# Interface mutations in a minibinder against a Lachnospiraceae response regulator

The target was a response regulator transcription factor from Lachnospiraceae, possibly a single domain of it.

Target sequence: YEMCFLKKMGGDADGTIEIVMRSIKESGKVTETVLASFEIKNTEKSESALIFPKLEIHLKEQVVYLNGKPIPMSHNEFFTLLYLAQHPGWVFSKDQIYEAVYHRDGAGVVDNVVCCLIHGLRKKIETEPKRPQYIQTVRGAGYKFIIPEE

Starting binder sequence: DPNAIHRHLFVLRKVDGSAASIEEVILILARALKKVYKPGEHYTIKLDIKSPDLITATIEMSKKLGEKLYKAVKKEAKKFGYSVLYASRPIQ

All structures and binding outcomes described here were computed rather than measured.

## Lys50 to arginine

Arginine in place of the binder's Lys50 was predicted to improve binding. On strand 2, lysine had only grazed the target, whereas arginine lay against target Thr43 and hydrogen-bonded to the Gln86 backbone, probably helped by its longer reach. This mutant became the template, the design on which further mutations were made.

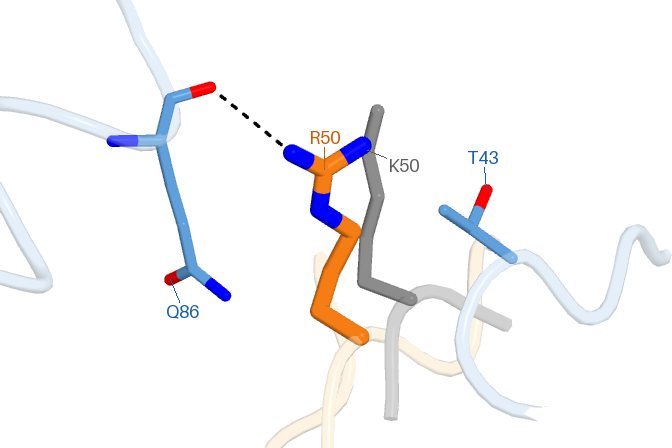
Arginine (orange) in place of Lys50 (gray), with target Thr43 and Gln86 (blue). The close-ups each come from a single predicted structure, whose polar contacts are dashed; the discussion ignores those that don't recur across predictions.

## Arg7 to alanine

Alanine in place of Arg7 was predicted to be harmless, and the template was kept. Shortening this strand 1 side chain nearly removed its contact with target Trp90, suggesting that the contact contributed little.

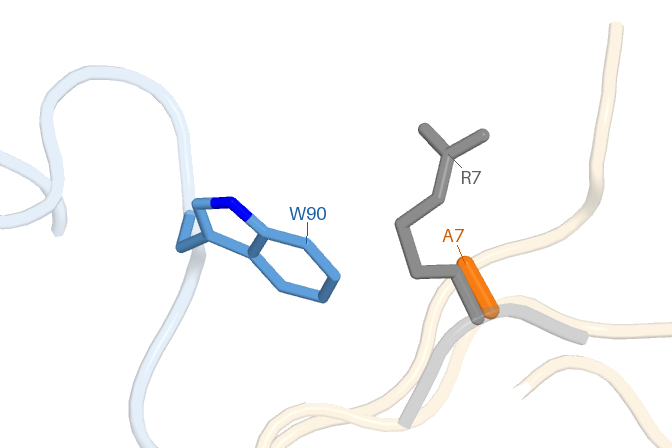
Alanine in place of Arg7, with target Trp90.

## Val15 to isoleucine, Ile45 to valine

With isoleucine in place of Val15 and valine in place of Ile45, predicted affinity was higher, and both were carried forward. Loop residue 15 still touched target His103, while residue 45 kept its backbone bonds to target Ser37 and Glu39 and its packing against Phe38. These unchanged contacts did not explain the gain.

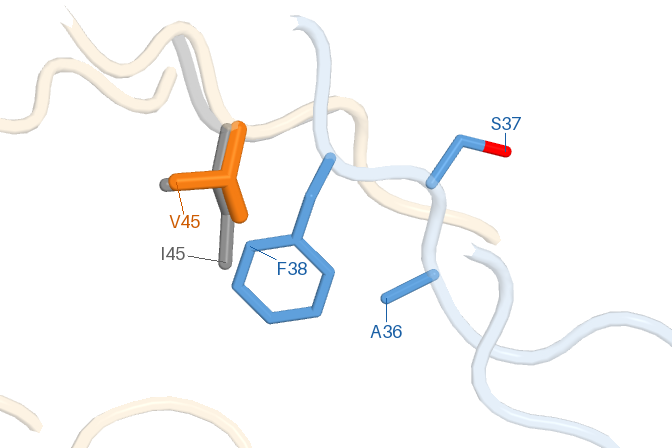
Valine in place of Ile45, with target Ala36, Ser37 and Phe38.

## Val45 to isoleucine, Arg50 to lysine

Isoleucine in place of Val45, with lysine in place of Arg50, ranked far worse and was discarded. Residue 45 kept its contacts, but residue 50 lost its bond to target Gln86. That loss was a plausible cause, although the two reversions were not separated.

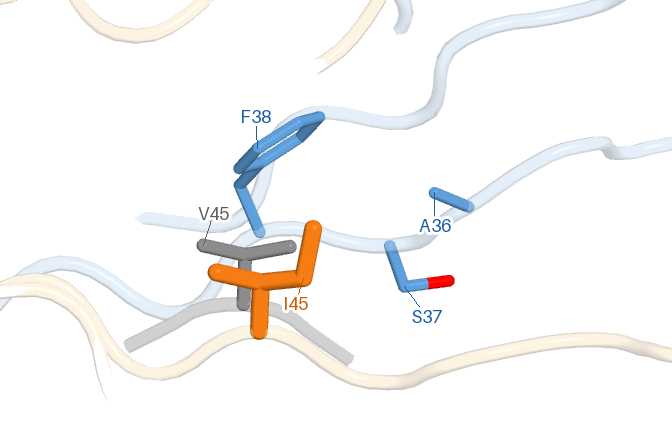
Isoleucine in place of Val45, with target Ala36, Ser37 and Phe38.

## Lys34 to leucine, Pro52 to lysine

The mutant with leucine in place of Lys34 and lysine in place of Pro52 was predicted to bind more tightly and became the template. On helix 1, leucine retained contact with target Cys4, perhaps suiting that nonpolar partner better. Loop residue 52 exchanged packing against target Glu44 for a backbone hydrogen bond. Either mutation could have been responsible.

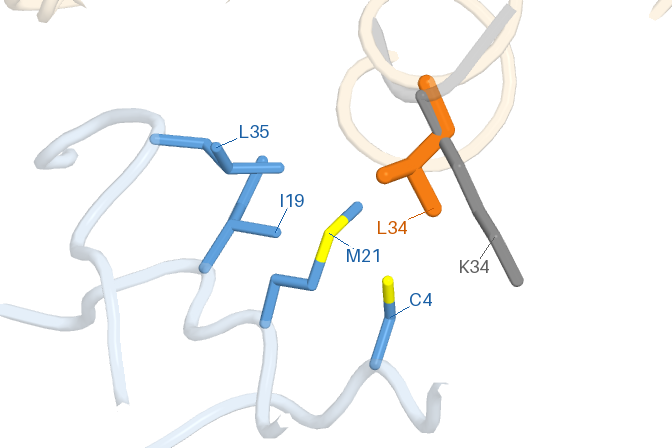
Leucine in place of Lys34, with target Cys4, Ile19, Met21 and Leu35.

## Leu29 to phenylalanine, Tyr86 to phenylalanine

Phenylalanine in place of both Leu29 and Tyr86 left predicted affinity about the same, so the template stood. Residue 29 still met target Phe38. On strand 4, residue 86 stopped packing against target Gln96 but kept its backbone bond to it, which needed no hydroxyl.

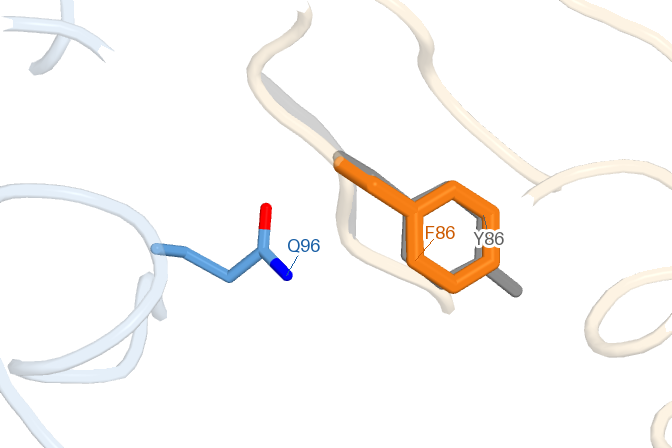
Phenylalanine in place of Tyr86, with target Gln96.

## Leu9 to phenylalanine, Leu85 to alanine

Phenylalanine in place of Leu9, with alanine in place of Leu85, was predicted to impair binding greatly and was dropped. Residue 9 kept its partners. Leu85 on strand 4 had touched target Tyr83, Phe92, Gln96 and Ala100, but alanine reached only Tyr83, probably leaving a cavity. The binder's Arg13 and Arg50 also lost hydrogen bonds.

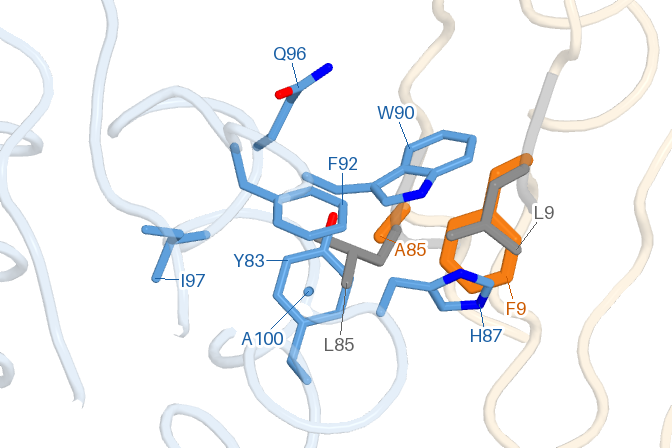
Phenylalanine in place of Leu9 and alanine in place of Leu85, with target Tyr83, Trp90 and Phe92.

## Arg50 to tyrosine, Ser51 to lysine

With tyrosine in place of Arg50 and lysine in place of Ser51, predicted affinity was much lower, and neither was kept. Tyrosine made no lasting contact, giving up target Thr43 and Gln86, while residue 51 remained peripheral. This again suggested a role for Arg50, without isolating it.

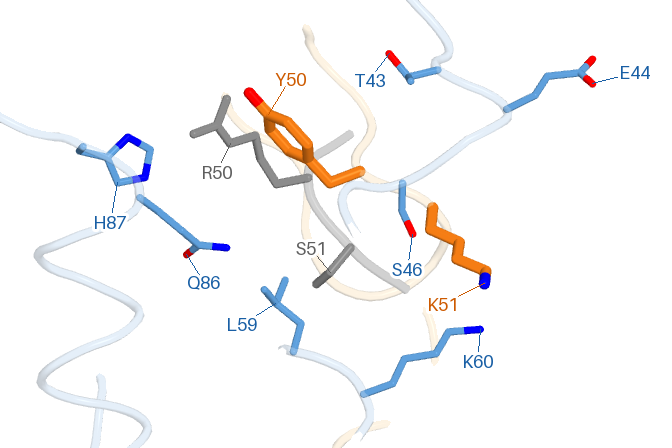
Tyrosine in place of Arg50 and lysine in place of Ser51, with target Thr43, Lys60 and Gln86.

## Arg89 to leucine

Leucine in place of Arg89 ranked worse and was not adopted. Both side chains rested on target Trp90 from strand 4, so the contacts left the decline unexplained. Arginine may have offered a cation–π attraction to the indole ring.

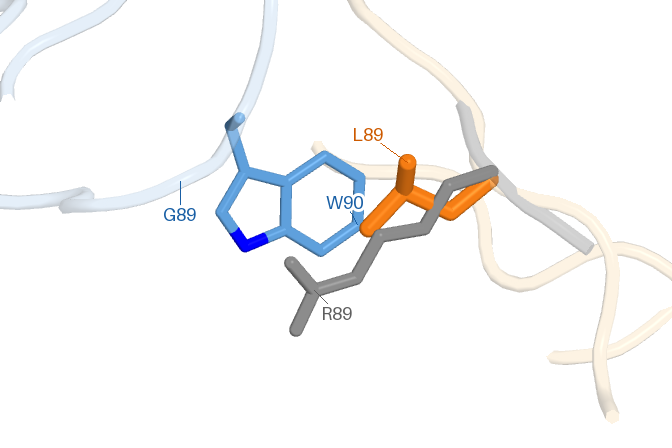
Leucine in place of Arg89, with target Gly89 and Trp90.

## Val11 to tryptophan

Tryptophan in place of Val11 was predicted to be very harmful, so valine stayed. From strand 1, the larger ring kept target Tyr83 and His87, reached Gln86 and hydrogen-bonded to His87. However, binder Arg13 lost contact with target Phe79, and binder Tyr70 its bond to target Gln96, suggesting that the bulk shifted the interface.

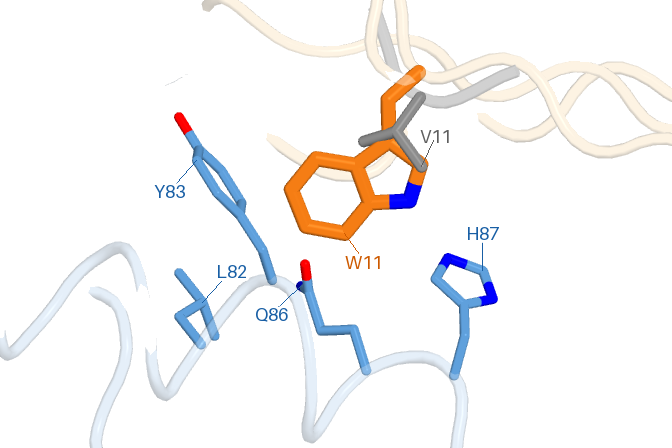
Tryptophan in place of Val11, with target Tyr83, Gln86 and His87.

## Tyr70 to phenylalanine, Leu85 to isoleucine

The mutant with phenylalanine in place of Tyr70 and isoleucine in place of Leu85 was predicted to bind far more weakly and was set aside. Without its hydroxyl, residue 70 on helix 2 lost hydrogen bonds to target Gln96 and Glu99. The differently branched isoleucine retained target Tyr83 and Phe92 but missed Gln96 and Ala100. Both losses may have mattered.

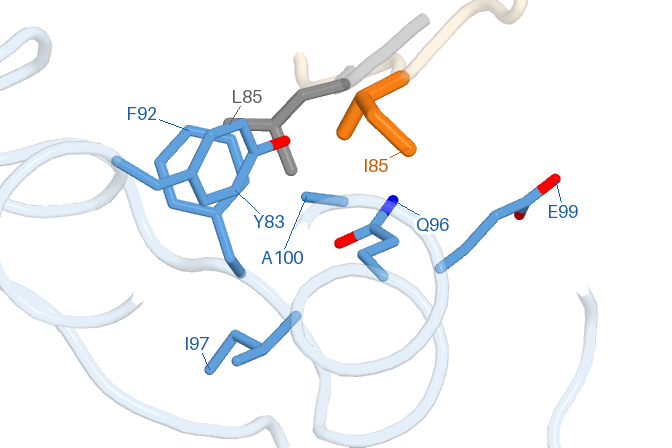
Isoleucine in place of Leu85, with target Tyr83, Phe92, Gln96 and Ala100.

## Val11 to proline, Arg13 to tyrosine

Proline in place of Val11, with tyrosine in place of Arg13, ranked about level with the template, which was retained. Proline kept target His87 and traded Tyr83 for Phe92. Tyrosine lost target Phe79 and hydrogen-bonded to Gln86 instead of Tyr83. The gains may have offset the losses.

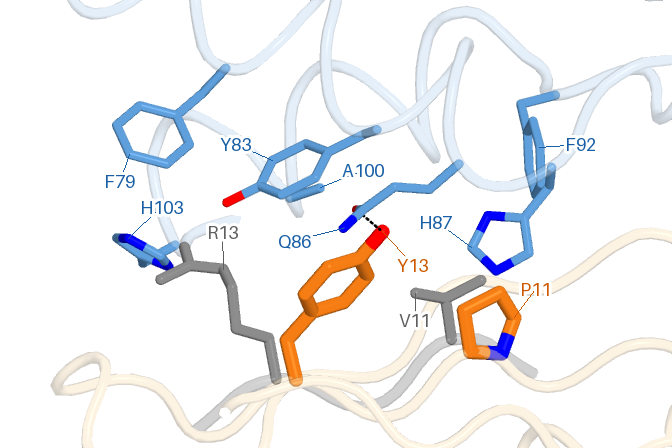
Proline in place of Val11 and tyrosine in place of Arg13, with target Tyr83, Gln86 and His87.

## Arg13 to phenylalanine, Tyr43 to arginine

With phenylalanine in place of Arg13 and arginine in place of Tyr43, predicted affinity fell sharply, and both were rejected. Phenylalanine touched target Tyr83 and Ala100 but, unlike arginine or tyrosine, offered no side-chain hydrogen bond, a possible cause. Residue 43 kept its backbone bonds to target Leu35 and Ser37, though its new charge could also have contributed.

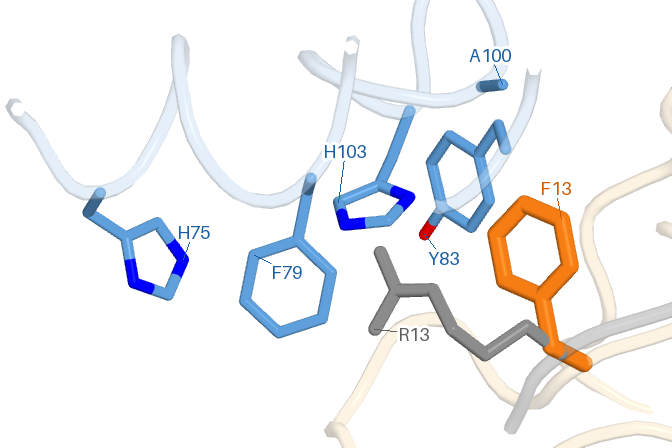
Phenylalanine in place of Arg13, with target Phe79, Tyr83 and Ala100.

## Leu54 to proline

Proline in place of Leu54 ranked far worse, leaving the template unchanged. Leucine had packed against target Tyr83, whereas proline merely brushed Gln86, and the binder's Val11 and Arg13 also lost interactions. Lacking an amide hydrogen, proline may additionally have distorted strand 3.

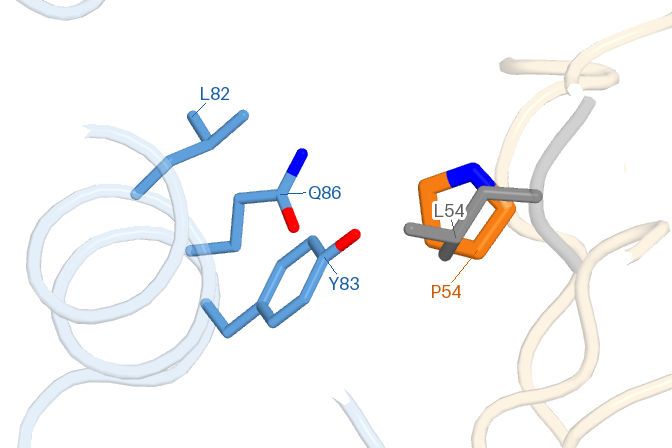
Proline in place of Leu54, with target Leu82, Tyr83 and Gln86.

## Leu34 to arginine, Ala87 to glutamate

Arginine in place of Leu34, with glutamate in place of Ala87, was predicted to impair binding severely and was discarded. The mutant could not be placed reliably on the target, so its contacts were unknown. Ala87 had sat against target Trp90 and Phe92, where a carboxylate would probably be costly. Position 34, beside target Cys4, had earlier accommodated lysine, but neither mutation was tested alone.

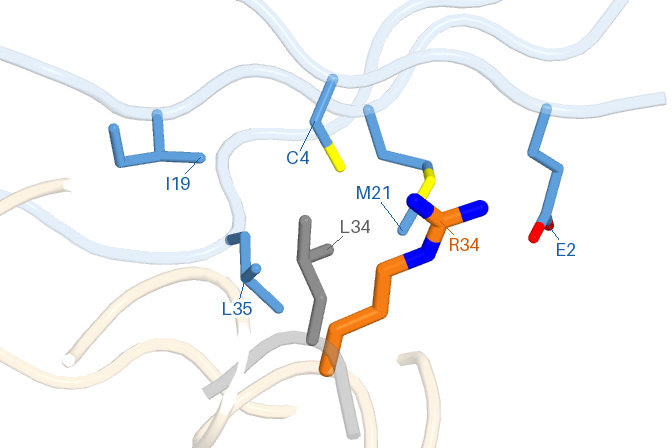
Arginine in place of Leu34, with target Cys4, Ile19 and Met21.

## Glu41 to phenylalanine, Asp48 to serine

Phenylalanine in place of Glu41, with serine in place of Asp48, was predicted to be harmful and was not kept. Loop residue 41 hardly reached the target in either form. Serine kept a hydrogen bond to target Thr43 but lost aspartate's bond to that residue's backbone and its packing against Lys41, possibly explaining the decline.

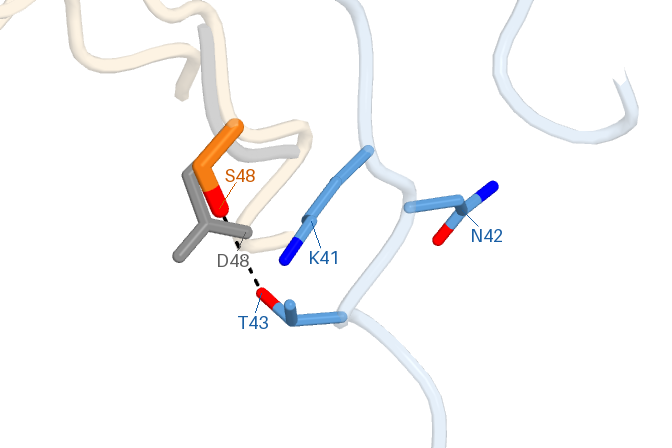
Serine in place of Asp48, with target Lys41, Asn42 and Thr43.

## The final design and the target's preferences

The best design was the last template, carrying Ile15, Leu34, Val45, Arg50 and Lys52. It ranked far better than the starting binder, and its interface was predicted with confidence.

Final binder sequence: DPNAIHRHLFVLRKIDGSAASIEEVILILARALLKVYKPGEHYTVKLDIRSKDLITATIEMSKKLGEKLYKAVKKEAKKFGYSVLYASRPIQ

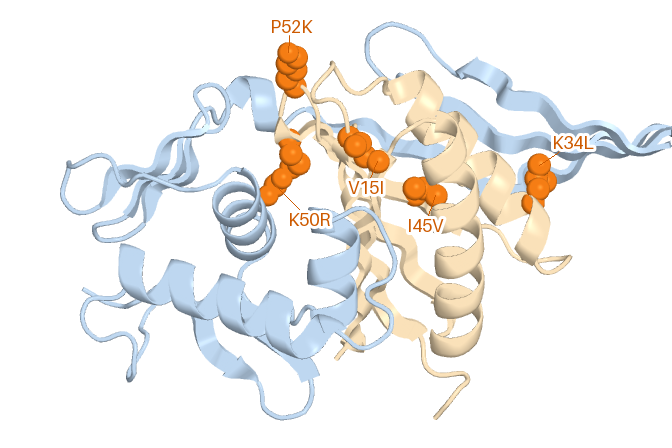
The final complex, with the target pale blue, the binder pale orange and mutated side chains as orange spheres.

The predictions favored a binder whose strand 2, from Tyr43 to Ile49, paired through its backbone with target Leu35 to Glu44. Alongside it, nonpolar helix 1 residues covered target Cys4, Ile19, Phe38 and Ile40. The binder's Asp48 and Arg50 supplied hydrogen bonds, with arginine supported by a single mutation.

Around target Tyr83, Trp90 and Phe92, the favored binder had a compact residue at 11, a hydrogen-bonding side chain at 13, leucines at 54 and 85, alanine at 87 and arginine at 89, while its Tyr70 engaged target Gln96 and Glu99. Several of these preferences rested on paired mutations. The predictions argued directly against tryptophan at 11, proline at 54 and leucine at 89, and more tentatively against charging position 87, reshaping Leu85 or removing the Tyr70 hydroxyl.